Fitting a nanobody to an acidic helix and strand on a Kocuria glyoxalase

A surface that mixes carboxylates, small hydrophobic side chains and exposed backbone asks a binder to supply polar partners while still packing closely. That was the problem on this glyoxalase from Kocuria.

Target sequence: MGVRLSRTTVSALDPCAQARWWHRLLGWPLGGQCRPGDTECWLESPEGFRLLFFSEGVREPKGPAWNRLHLDLRPDEGGTCEEEVARAVELGAEVVDDRRGTDSWVVLADPEGNEFCILGA

Starting nanobody: QVQLQESGGGLVQAGGSLRLSCAASGSTSSIKNMGWYRQAPGKQRELVAAISRRGNAVYANSVKGRFTISRDNAANTVYLQMNSLKPEDTAVYYCNVQRLLPDGDVIKYWGQGTQVTVSS

Numbering runs sequentially along each chain, with no antibody scheme. All structures and binding changes were computed predictions, and none was measured. Substitutions are always in the binder, and each design was compared with the parent sequence, meaning the best so far.

In silico, K32->R in CDR1 with S52->P in CDR2 left affinity about unchanged. Arginine turned packing against target E94 into a salt bridge, and proline packed on E94 as serine had. Binder R53 also engaged E94, but hydrogen bonds to target V95 and R100 disappeared, perhaps cancelling the gains. The parent sequence stayed.

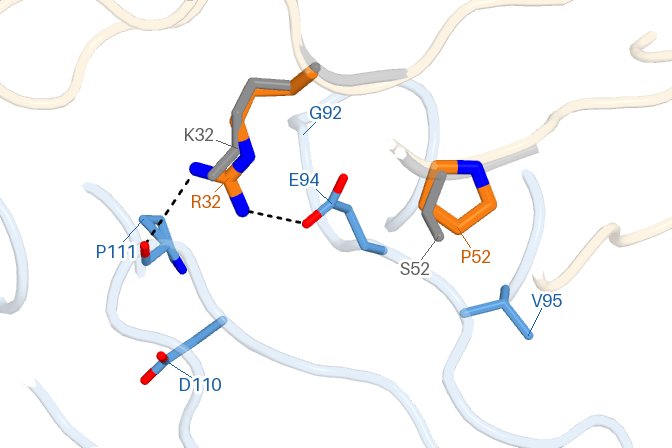
K32->R and S52->P near target E94 and V95, with old side chains gray, new ones orange and target residues blue. Here and below, any dashes link polar atoms that lie close in one sampled model; the discussion ignores those that don't recur across predictions.

For A50->P in CDR2 with L100->I in CDR3, the computed call was no real difference. Proline packed against target V89, which alanine had only grazed, while isoleucine lost leucine's faint contact with target P111. Binder Y37 gained a hydrogen bond to target E90, but CDR3 gave up contacts with R24, E90 and L91. Neither substitution was kept.

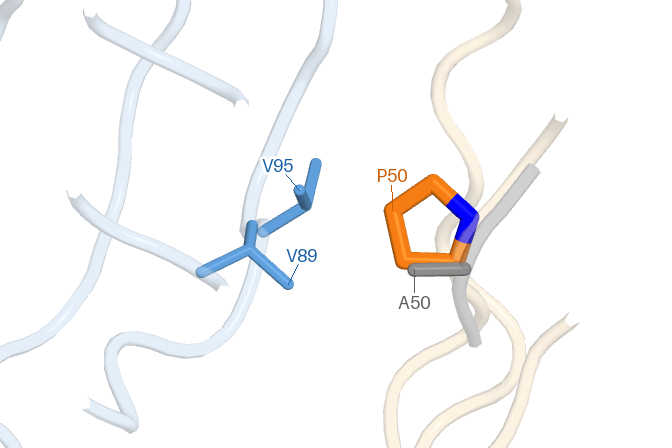
A50->P beside target V89 and V95.

With D105->E and K108->N in CDR3, the target was predicted to be engaged better. Both original salt bridges went, from position 105 to target R24 and from 108 to target E90. Glutamate made no lasting contact, but asparagine hydrogen-bonded to the E90 backbone, and framework R45 took over the E90 carboxylate. That may have let the binder use E90 more fully. This became the parent sequence.

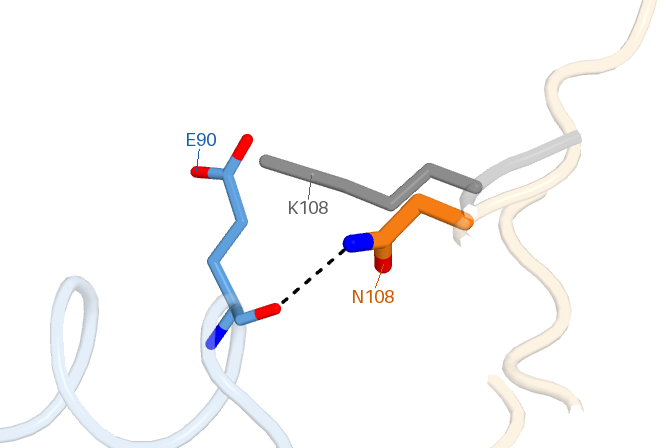
K108->N beside target E90.

S52->D with N108->V likely made a far poorer binder, and no reliable complex emerged. Serine had rested against target E94, so aspartate may have brought like charges together, while a valine side chain could not replace asparagine's hydrogen bond to E90. The pair was dropped.

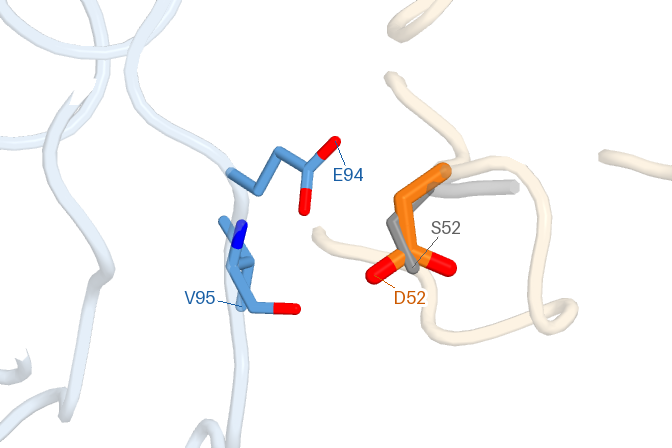
S52->D near target E94 and V95.

Given G104->A and V106->A in CDR3, the modelled complex was more stable. Glycine had only brushed target A17, whereas alanine packed against A17, W21 and P111 and made a backbone hydrogen bond to R24. Position 106 shifted its packing from target G92 to L91, and binder L100 settled onto target P111. Adding bulk at one spot and trimming it at another plausibly seated the loop more closely. Both were carried forward.

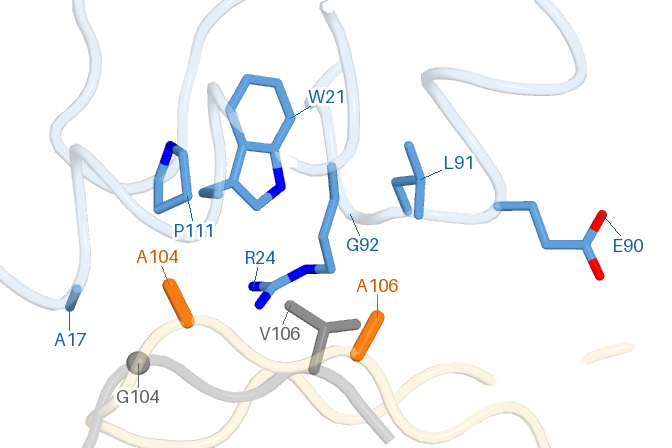
G104->A and V106->A among target A17, W21, R24, L91, G92 and P111.

In silico, Q98->W with N108->K, both in CDR3, lowered affinity sharply. Tryptophan packed on target V89 but lost glutamine's hydrogen bonds to the V89 and E90 backbone. Lysine traded another backbone bond for a salt bridge to E90, while binder R45 lost its own. Packing and charge apparently could not replace those backbone partners, and the parent sequence stood.

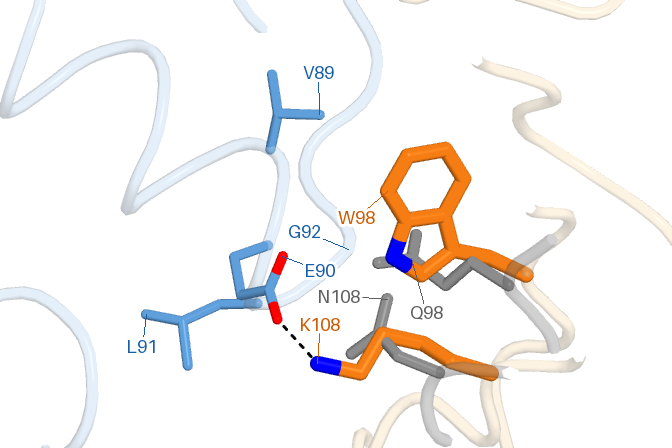
Q98->W and N108->K near target V89, E90 and L91.

For L100->T with D103->F in CDR3, the predicted call was worse. The shorter, more polar threonine lost leucine's packing on target P111. Phenylalanine reached target P36, where aspartate had only skimmed A17 and R24, but the bridge from binder R45 to target E90 vanished. The new contact seemed not to cover the losses, and both were discarded.

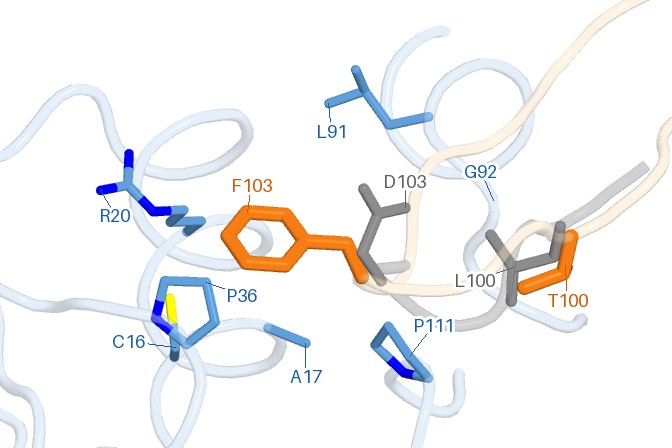
L100->T and D103->F near target A17, P36 and P111.

With N56->R in CDR2 and N108->E, predicted engagement was far worse, with no trustworthy placement on the target. Both asparagines had hydrogen-bonded to target backbone, at V95 and E90 respectively. Arginine may have been too long for the strand edge, and glutamate may have repelled E90. Neither was kept.

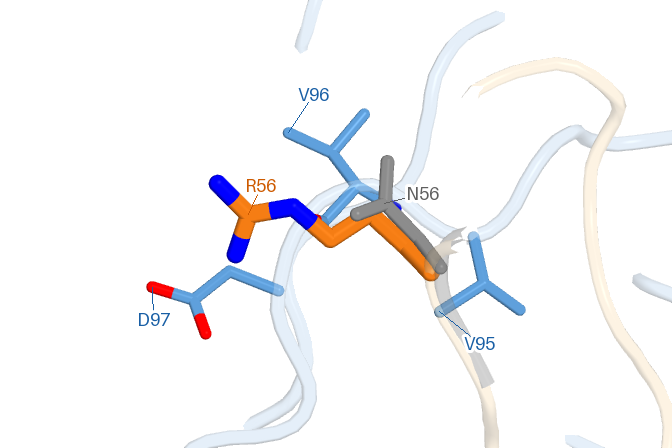
N56->R beside target V95, V96 and D97.

N56->H with A104->I likely gave a much poorer binder. Histidine still packed on target V95 and V96, but its backbone hydrogen bond moved from V95 to V96. Isoleucine added target Q18 to alanine's packing partners and lost the bond to R24. Crowding was a possibility, though these modest contact changes did not explain so large a drop. The parent sequence remained.

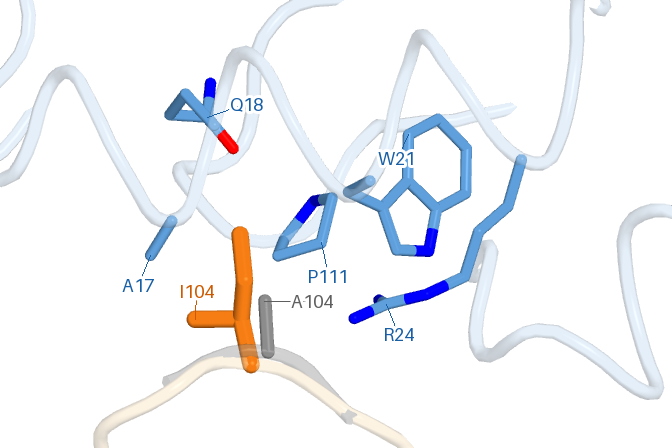
A104->I among target A17, Q18, W21, R24 and P111.

Once the binder acquired D103->S and A106->V, the computed complex was less stable. Serine, like aspartate, hardly met the target. The restored valine touched target G92 as well as L91, but binder A104 lost contact with target W21. The larger side chain may have lifted the loop, although serine's share was unknown. The pair was set aside.

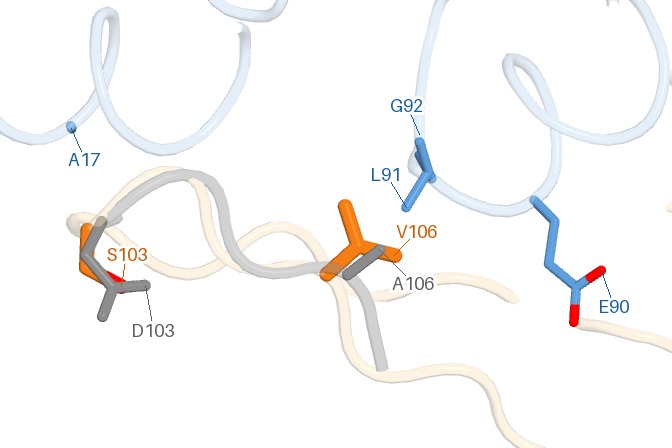
D103->S and A106->V near target A17, L91 and G92.

In silico, N33->D in CDR1 with E105->Q cut affinity severely and left no dependable binding mode. Asparagine had hydrogen-bonded to the backbone of target A93, while glutamate had only grazed target R24. Aspartate lacks the amide that can donate to a carbonyl, making it the likelier cause. Both were dropped.

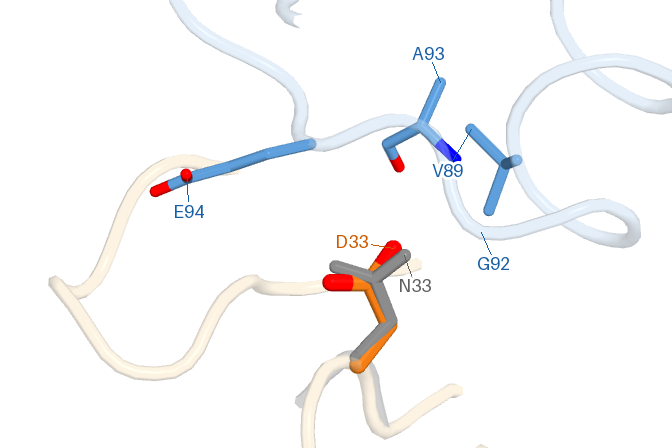
N33->D, laid onto the earlier design's pose, near target V89, G92, A93 and E94.

For N33->L with A106->H, the predicted call was far worse, again without a credible complex. Leucine also removed the donor to target A93, and histidine put a ring where a methyl group had met target L91. Either could have been responsible, and the parent sequence held.

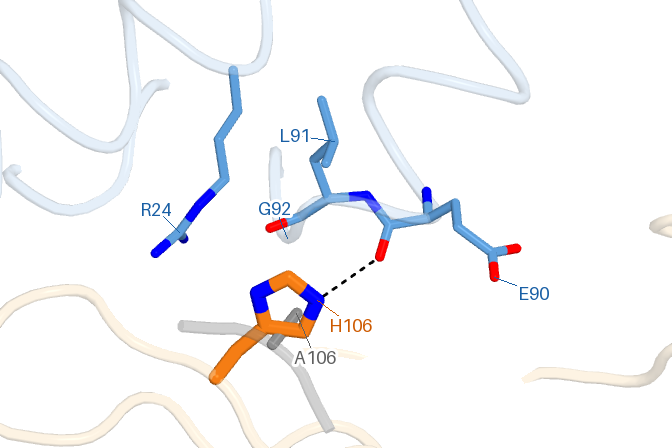
A106->H near target R24, E90, L91 and G92.

With N56->W and Q98->F in place, the target was predicted to be engaged far less well, and the binder found no convincing position. Large rings replaced amides that had bonded to target backbone at V95, V89 and E90, probably combining lost hydrogen bonds with crowding. Neither was retained.

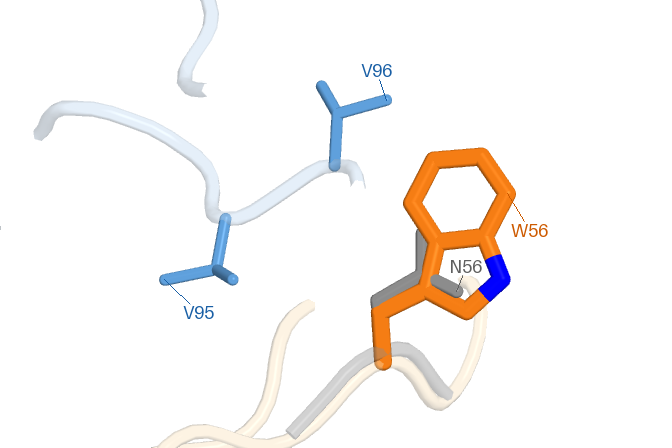
N56->W beside target V95 and V96.

K32->N in CDR1 with V58->L in CDR2 likely made a better binder. Lysine by then had no stable contact, whereas asparagine hydrogen-bonded to the backbone of target G92. Leucine kept valine's packing on target V95 and D98 and also reached V85. Binder N33 and Y37 gained packing on target V89 and E90 respectively, suggesting a closer fit. This became the parent sequence.

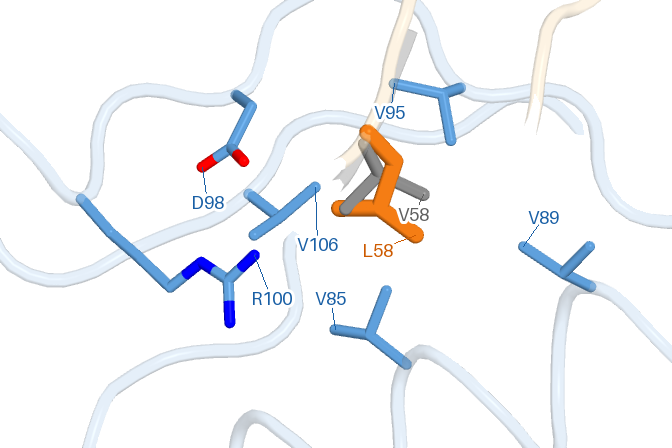
V58->L among target V85, V89, V95 and D98.

Given L100->F and D103->M, the modelled complex was much less stable. Phenylalanine packed on target G92 instead of P111, and methionine reached target C16 and P36. Meanwhile binder A104 lost target W21, and the new packing by binder N33 and Y37 disappeared. The larger side chains may have pulled CDR3 out of position, and they were not kept.

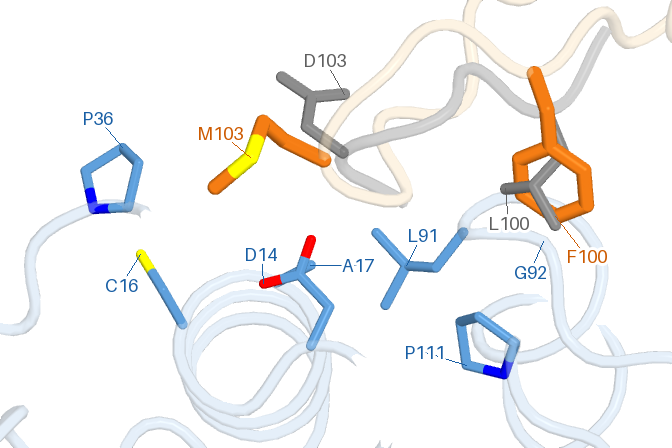
L100->F and D103->M near target C16, P36, G92 and P111.

The best design overall carried K32->N, V58->L, G104->A, D105->E, V106->A and K108->N. It had a confidently modelled interface and was predicted to bind far better than the start.

Final nanobody: QVQLQESGGGLVQAGGSLRLSCAASGSTSSINNMGWYRQAPGKQRELVAAISRRGNALYANSVKGRFTISRDNAANTVYLQMNSLKPEDTAVYYCNVQRLLPDAEAINYWGQGTQVTVSS

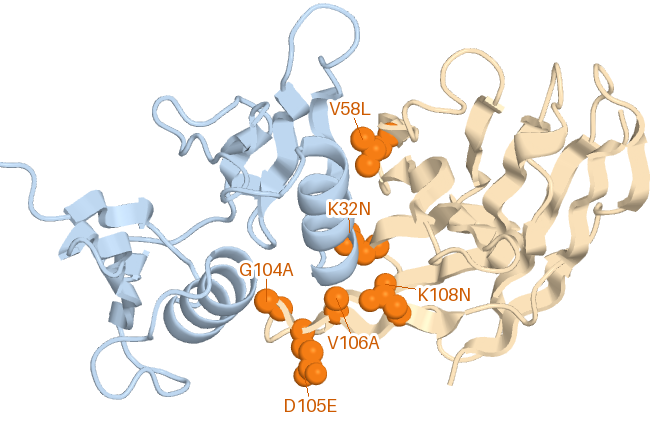
The final complex, with the target pale blue, the binder pale orange and side chains that differ from the start as orange spheres.

Substitutions came in pairs, so single-position preferences remained inferences. Above all, the predictions favored neutral amides facing exposed target backbone: binder N32 at G92, N33 at V89 and A93, N56 at V95, Q98 at V89 and E90, and N108 at E90. Around these, basic binder residues met the target's acids, with R45 at E90, R53 and R54 at E94, and K64 at D98. Binder Y59 and N61 added hydrogen bonds to target R100 and E82.

For packing, the predictions favored modest aliphatic side chains: leucine at binder 58 against target V85 and V95, leucine at 100 against P111, alanine at 104 against A17 and W21, and alanine at 106 against L91. They disfavored designs that replaced the amides at binder 33, 56, 98 or 108, put acids beside target E90 or E94, enlarged either alanine, or reached toward target P36 with a large hydrophobe at binder 103.